Substitutions in a minibinder against a DUF3261 protein

The target is a DUF3261 domain-containing protein from Pseudomonadaceae.

Target sequence: MIRCWPLLLALLLGACSHQAPLPEAAPALDWPLQLHVLRQQDDQRQDWLLVVQREDGALRWSLLDPLGIPRARQRLVQQDWQNDGLLPPNPEARELFAALLFALTPTEELAQRYPSVRWTADDKARQLFDNGQPRWRVAYRAPLDFDLVAADGLHYRVTALPAHERGATP

Starting binder sequence: MKYEIVKLFKKIKDDLYLSIFILPPFEDEKYYIVWIDLLKKEGDDYEPLGMDSFWATKKEYKKLKKLVEKLKKEQ

The two are predicted to dock like this:
Amino acid sequence: MIRCWPLLLALLLGACSHQAPLPEAAPALDWPLQLHVLRQQDDQRQDWLLVVQREDGALRWSLLDPLGIPRARQRLVQQDWQNDGLLPPNPEARELFAALLFALTPTEELAQRYPSVRWTADDKARQLFDNGQPRWRVAYRAPLDFDLVAADGLHYRVTALPAHERGATP
Amino acid sequence: MKYEIVKLFKKIKDDLYLSIFILPPFEDEKYYIVWIDLLKKEGDDYEPLGMDSFWATKKEYKKLKKLVEKLKKEQ
């Protein structure tokens, strides 16, 4: 009745290959980032606030709903996701955060940050390929204003929020 | 009328593949977002040879959608 244990092990290894690609090192960006994420799937839409902070060699990701209730909290430490606080793992959030790292990486850094995956990029758009198929598509209006399409047609519109502390005015 | 993603992945000849992905506009926006890729099959993987993306008018979208539907039926 039961198949060989090696067959079960092979299935587990195949499941691990579903991990979202991560860059070799975090891009050098103006932390913290405060982003509005508009999520649309079919006829359903959701608005989220995403805050990304650098803390002691890690990136701390906080995804909040419009009421300020956390939907995901994760830390990224050396390409390893870790839960941050009491929330359970959120696979969609981890996929989104990985895709955002790809979308936010300056074009000139992509080859260094993503040496083991195939991608295309210009000043208007990017795609990352996994197993020969597009996994993420990005269309830019500006570096911090873009549309991101993930698996199963899950669509995110990402824009930087006005930040008072961003005060770049001289 | 409704939220609809139009996509195609089709062999065009030999080892060349065409990928089209069309994203509808949000709400009252008027432009569709289009990605078009030319891919070369290499073993079990695909190498992107080129990518183009652009915003399409509704008129252009209707033409592209009809083309995609025709190409799907010509399997």

All structures and binding outcomes described here are computed predictions, not measurements.

1. Changing binder Trp55 to Phe improves predicted binding. Both rings, on the binder's fourth strand, only graze target Tyr140 and Arg141, so the contacts do not explain the gain. This mutant becomes the current lead.

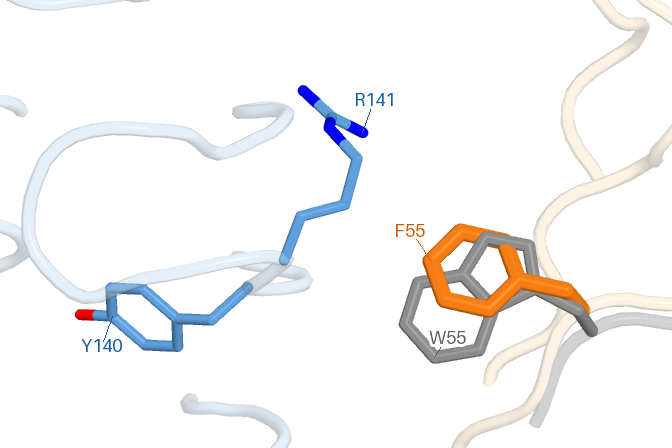
Trp55 to Phe near target Tyr140 and Arg141, with the old side chain gray, the new one orange and target residues blue. In every panel, a dashed line is a polar contact in that particular model; some don't hold up in repeat predictions, and the text doesn't count them.

2. Glu47 to Trp with Pro48 to Ile, both on the fourth strand, is computed to be strongly unfavorable. Glu47 only brushes target Arg118, whereas Pro48 rests against target Thr120 and Phe129. The mutant has no reliable pose, and the substitutions cannot be judged separately.

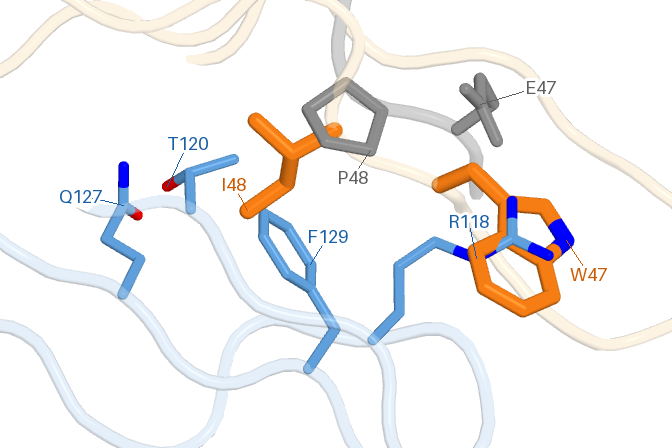
Pro48 to Ile and Glu47 to Trp, overlaid on the earlier pose, with target Arg118, Thr120 and Phe129.

3. With Phe21 to Glu, predicted binding is reduced. This second-strand ring lies against target Arg137 and Val149, and without it the model cannot place the binder confidently. A carboxylate might pair with arginine, but it is probably a poor cover for valine.

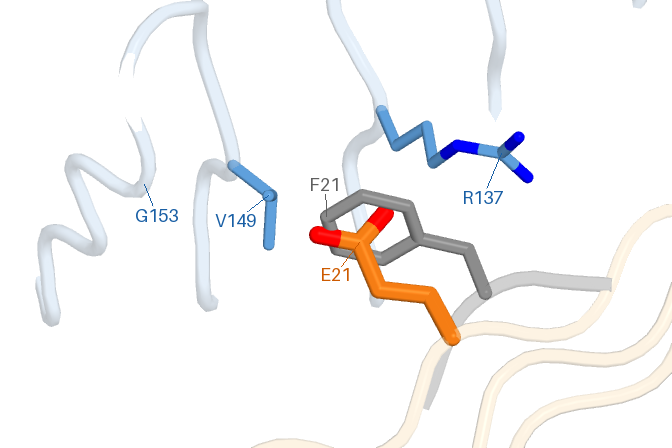
Phe21 to Glu beside target Arg137 and Val149.

4. Phe21 to Tyr together with Phe55 to Leu is computed to be unfavorable. Tyrosine keeps the packing against target Arg137 and Val149, while leucine loses the faint contact with target Tyr140 and Arg141. Either the added hydroxyl or the missing ring could be responsible.

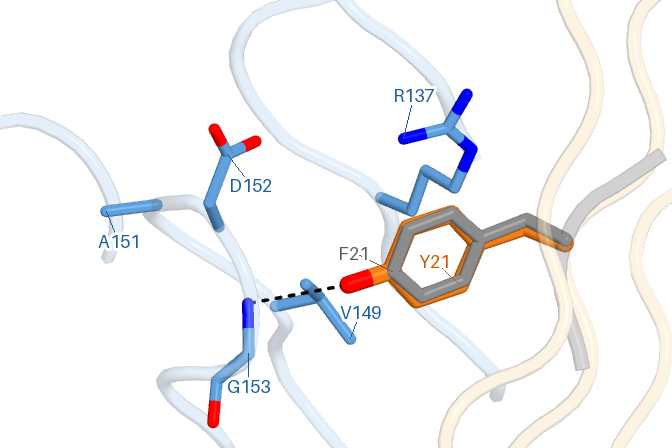
Phe21 to Tyr with target Arg137, Val149 and Asp152.

5. Predicted binding is reduced by Ile33 to Tyr and Glu42 to Asp, both on the third strand. In the current lead, Ile33 touches target Asp147 and Glu42 forms a salt bridge with target Arg118. One side chain grows and the other shortens, but the mutant's pose is too uncertain to show which matters.

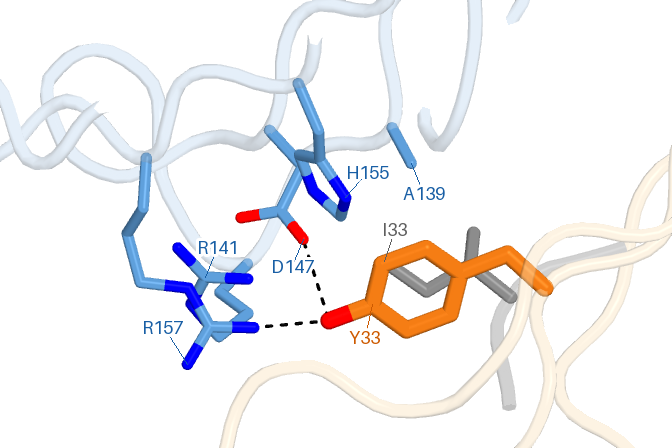
Ile33 to Tyr among target Ala139, Arg141 and Asp147.

6. Ile33 to Lys with Tyr46 to Phe is computed to be favorable. Lysine keeps the contact with target Asp147, adds a salt bridge to it and packs against target Ala139, despite the like charge of target Arg141 nearby. On the fourth strand, Phe46 preserves the backbone hydrogen bond to target Arg118 and the contact with target Gly132. The new charge pair is a plausible cause, though it is not tested alone. Both substitutions are carried forward.

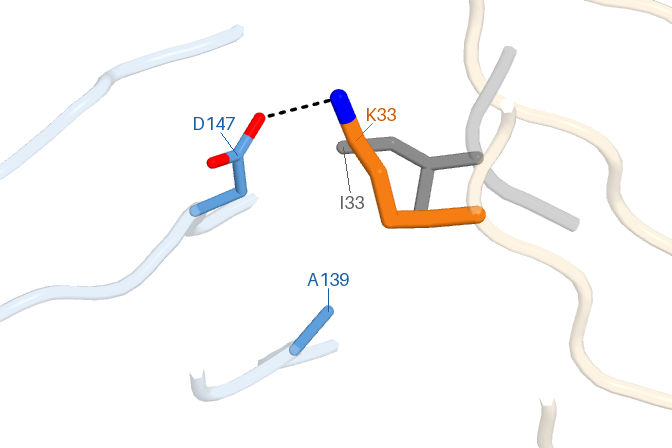
Ile33 to Lys with target Ala139 and Asp147.

7. Combining Trp35 to Phe, Met51 to Ser and Phe55 to Trp sharply reduces predicted binding. On the third strand, the smaller ring at position 35 no longer reaches target Ala125 or Ala139. On the fourth, Met51 spans target Thr120, Ala121, Asp122, Ala125 and Gln127, whereas serine keeps only Thr120. Lost packing probably contributes, although Trp55 also undoes an earlier gain.

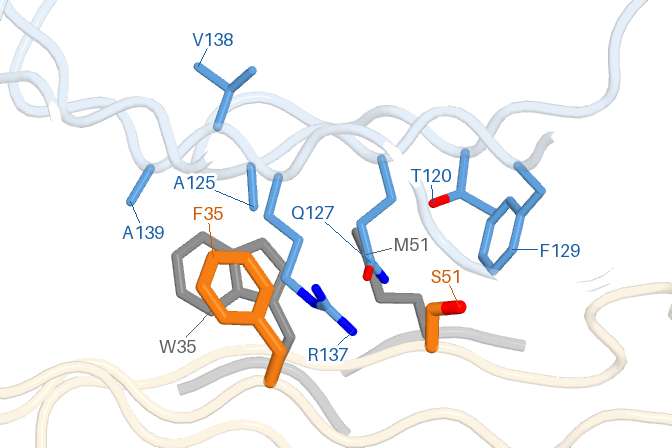
Trp35 to Phe and Met51 to Ser with target Thr120, Ala125, Gln127 and Ala139.

8. Pro48 to Ser with Met51 to Tyr is computed to be highly unfavorable. Proline packs against target Arg118, Thr120 and Phe129, but serine merely skims Arg118. Tyrosine, despite its bulk, retains only target Thr120 from methionine's broad footprint, suggesting that shape and flexibility matter here as well as size.

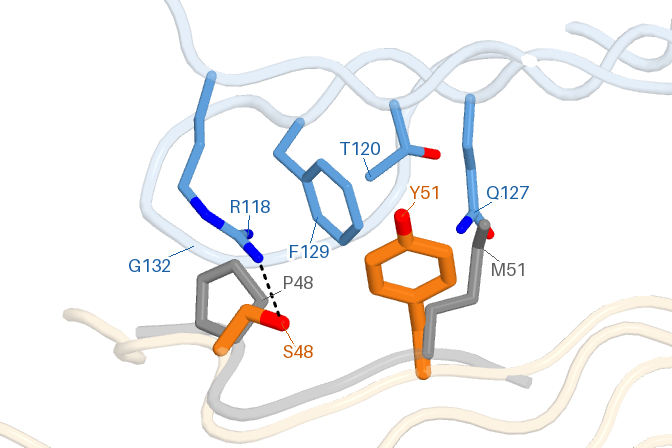
Met51 to Tyr and Pro48 to Ser, with the old binder overlaid on the new pose, near target Arg118, Thr120 and Phe129.

9. Ser19 to Asp, on the second strand, reduces predicted binding. A glancing contact with target Arg137 becomes a salt bridge, but binder Met51 and Ser53 both lose hold of target Asp122. In this background, the new charge pair may not repay those losses.

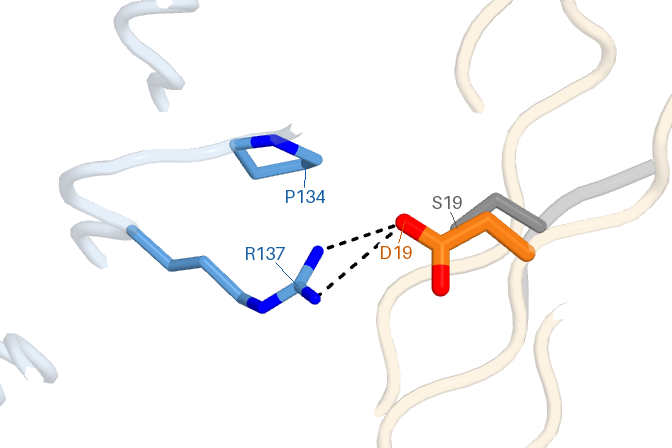
Ser19 to Asp beside target Pro134 and Arg137.

10. For Phe21 to Met with Glu29 to Val, predicted binding is greatly reduced. The mutant gives up both the ring against target Arg137 and Val149 and a loop carboxylate that bridges target Arg141 and Arg157. No dependable pose emerges, and either loss could matter.

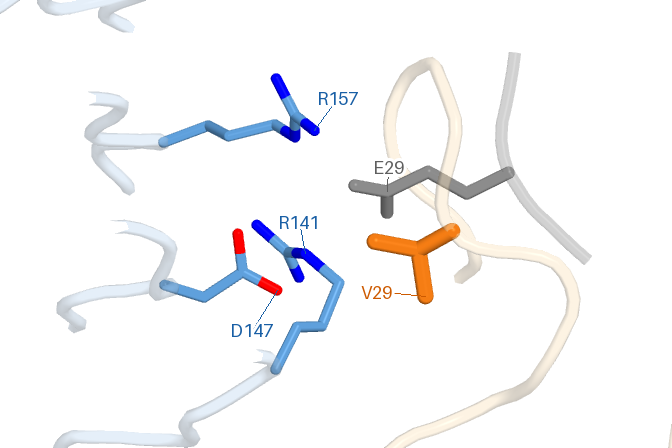
Glu29 to Val near target Arg141, Asp147 and Arg157.

11. Ser19 to Asp, Phe26 to Asp and Asp37 to Asn are together computed to be favorable. Asp19 again pairs with target Arg137. In the loop, position 26 trades packing against target Leu38, Gln40 and His155 for salt bridges with target Arg141 and Arg157, though it lies near target Asp147. Third-strand Asn37 keeps the hydrogen bond to target Gln127 and adds contact with target Phe129. Since Asp19 alone is unfavorable, the gain presumably depends on one or both of its companions. All three enter the current lead.

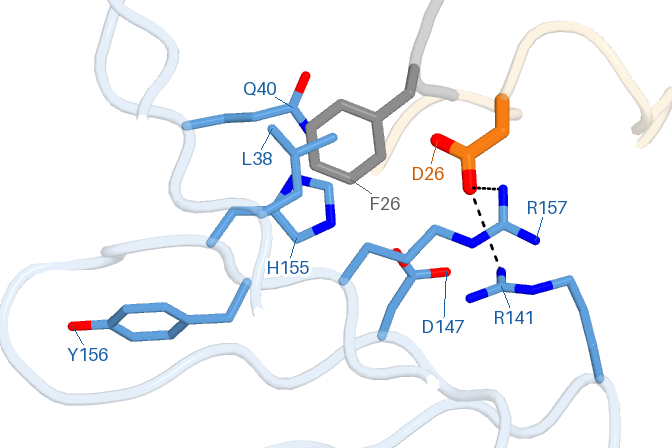
Phe26 to Asp with target Leu38, Gln40, Arg141, His155 and Arg157.

12. Predicted binding is improved by Tyr3 to Arg with Asp52 to Ile. Near the binder's N terminus, tyrosine packs against target Gln40 and hydrogen-bonds to target His155, while the long, polar arginine hydrogen-bonds to both. Fourth-strand position 52 has no lasting target contact before or after. Elsewhere, binder Lys7 gains a salt bridge with target Asp152, Phe9 meets target Pro134, and Asp19 bonds to target Gln127. Both substitutions are kept, with neither tested alone.

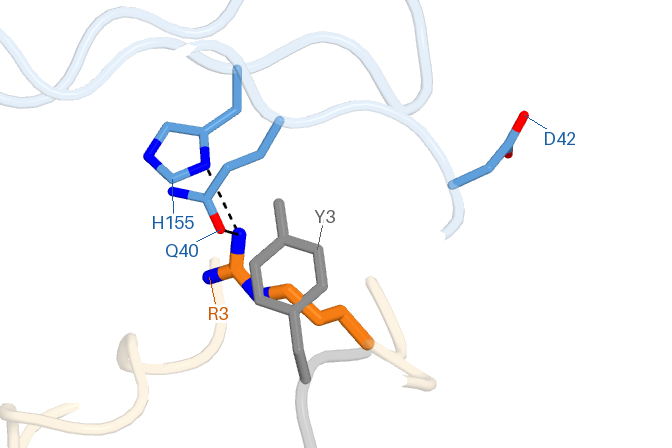
Tyr3 to Arg with target Gln40 and His155.

13. Lys7 to Asn with Leu23 to Phe is computed to be very unfavorable, and the pose becomes uncertain. First-strand Lys7 pairs with target Asp152 in the current lead, while second-strand Leu23 fits against target Asp147, Val149 and His155. A rigid ring may be too bulky for that site.

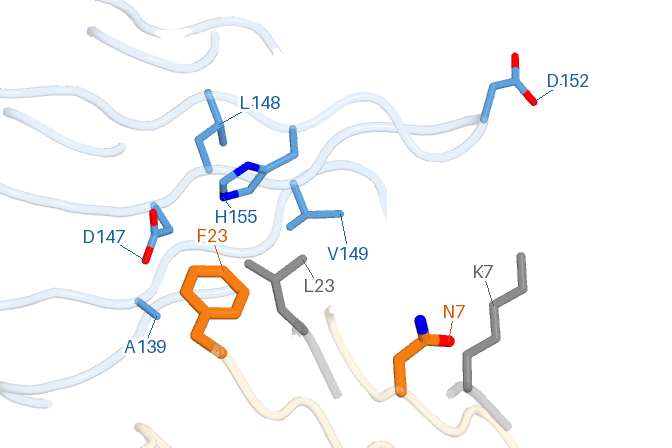
Leu23 to Phe and Lys7 to Asn with target Asp147, Val149, Asp152 and His155.

14. Lys7 to Asn with Glu42 to Trp leaves predicted binding essentially unchanged. Their salt bridges to target Asp152 and Arg118, respectively, disappear without replacement, so both seem dispensable here. This points to Phe23 as the likelier liability in the previous mutant. The current lead stays as it is.

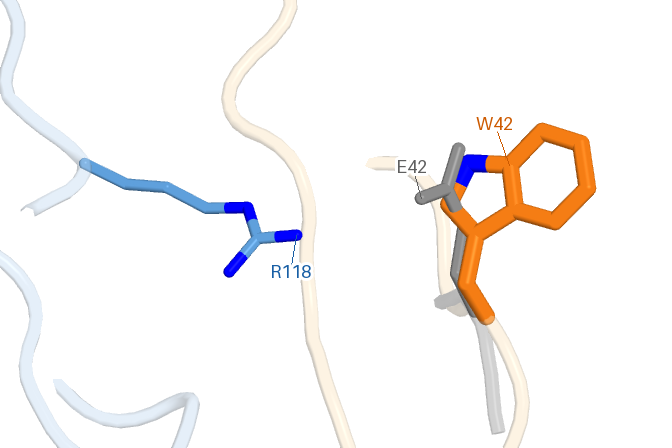
Glu42 to Trp beside target Arg118.

15. With Met1 to Asn and Leu23 to His, predicted binding is markedly reduced. The terminal methionine has only a fleeting contact with target Asp43 to lose. Histidine still meets target Val149 and His155 but loses Asp147. Together with the Phe23 mutant, this suggests that a branched aliphatic side chain fits better than a ring.

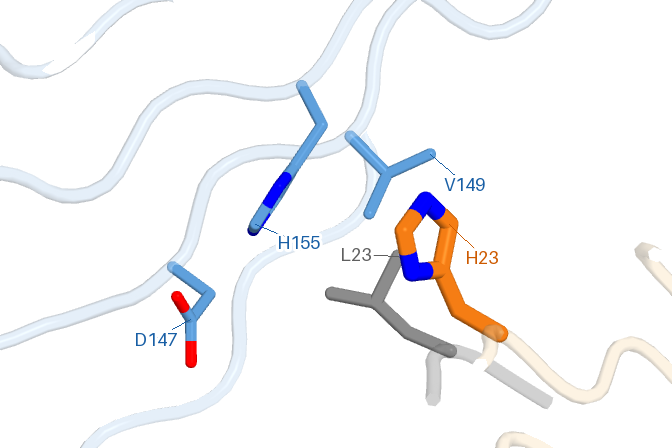
Leu23 to His with target Asp147, Val149 and His155.

16. Ser53 to Pro is computed to be strongly unfavorable. Serine hydrogen-bonds to target Asp122, whereas proline rests against target Ala125, and binder Trp35 loses its bond to the backbone of target Arg126. Lacking both a hydroxyl and a backbone NH, proline cannot donate a hydrogen bond and may also distort the fourth strand.

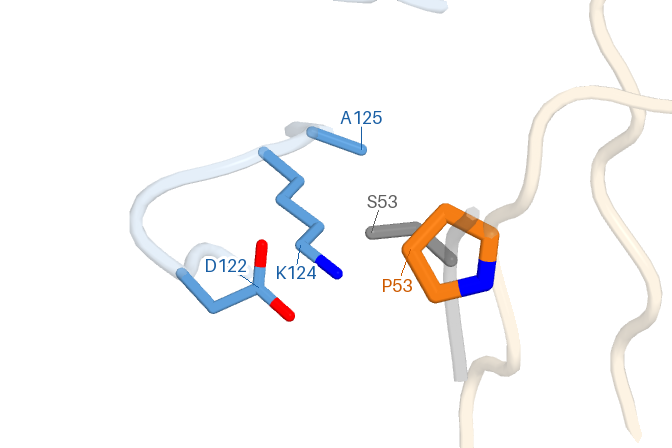
Ser53 to Pro near target Asp122 and Ala125.

17. Glu29 to Gln, Phe46 to Ser and Gly50 to Phe greatly reduce predicted binding. Neutral glutamine only grazes target Arg141 and Arg157, where glutamate forms salt bridges. Ser46 keeps contact with target Gly132 but loses the backbone bond to target Arg118. Fourth-strand Phe50 makes no stable contact, while glycine lightly touches target Thr120. The cost cannot be divided among them.

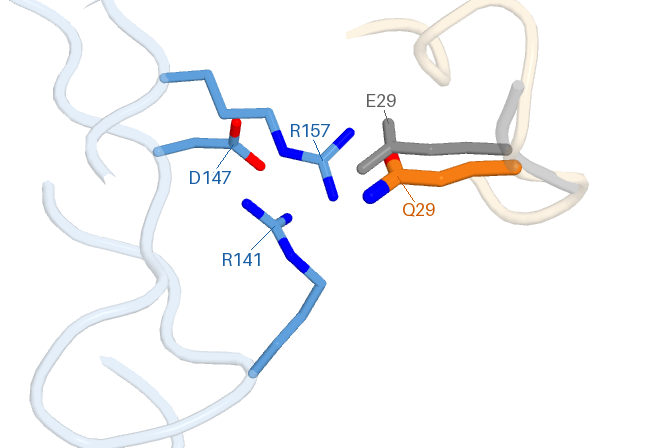
Glu29 to Gln with target Arg141, Asp147 and Arg157.

18. Asp26 to Arg with Pro48 to Ile is computed to be highly unfavorable. Aspartate bonds to target Gln40 and pairs with target Arg157, whereas arginine brings positive charge close to target Arg45 and Arg157. Isoleucine keeps target Phe129 but loses Arg118 and Thr120. Repulsion and poorer packing may both contribute.

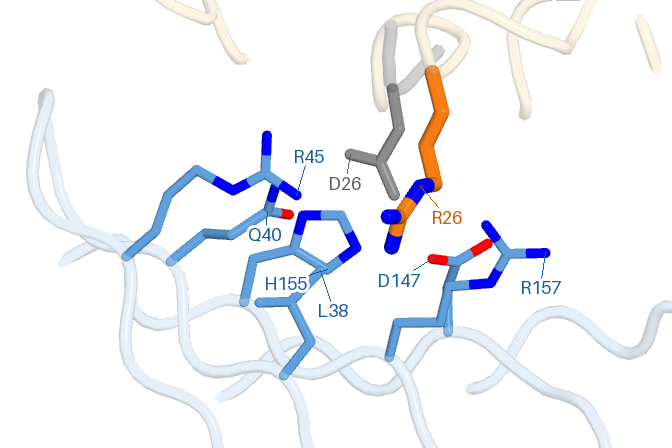
Asp26 to Arg among target Gln40, Arg45 and Arg157.

The best design overall is mutant 12, with a confidently modelled interface and predicted binding much improved over the start. It carries Tyr3 to Arg, Ser19 to Asp, Phe26 to Asp, Ile33 to Lys, Asp37 to Asn, Tyr46 to Phe, Asp52 to Ile and Trp55 to Phe.

Final binder sequence: MKREIVKLFKKIKDDLYLDIFILPPDEDEKYYKVWINLLKKEGDDFEPLGMISFFATKKEYKKLKKLVEKLKKEQ

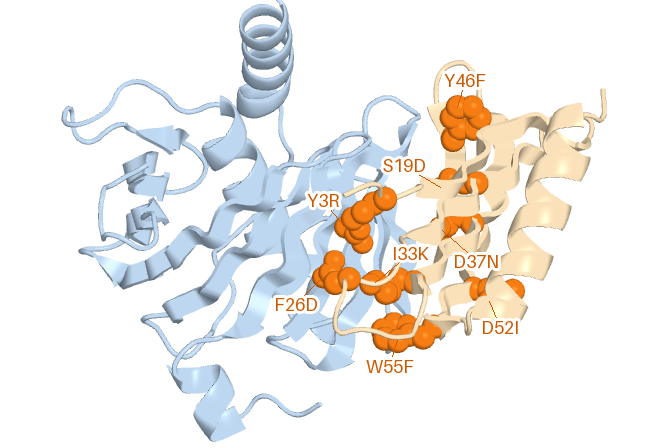
The final complex, with the target pale blue, the binder pale orange and side chains that differ from the start as orange spheres.

Against this target, the predictions favor well-fitted nonpolar side chains on the binder's strands: Phe21 and Leu23 around target Val149, Trp35 over target Arg137 to Ala139, and Pro48 and Met51 around target Thr120. At the edge, Phe55 is preferred to tryptophan. They also favor an acidic loop from binder positions 26 to 29 facing target Arg45, Arg141 and Arg157, with Lys33 opposite target Asp147. Hydrogen-bonding side chains suit binder position 3, by target Gln40 and His155, position 37, by target Gln127, and position 53, by target Asp122. Many of these preferences are inferred from combined substitutions.

The predictions argue against a charge at binder position 21, rings at 23, proline at 53, replacing Pro48 or Met51, and neutralizing or reversing the loop's charges. A salt bridge is no guarantee of better predicted binding: those of binder Lys7 and Glu42 appear expendable, and that of Asp19 accompanies a gain only alongside other substitutions.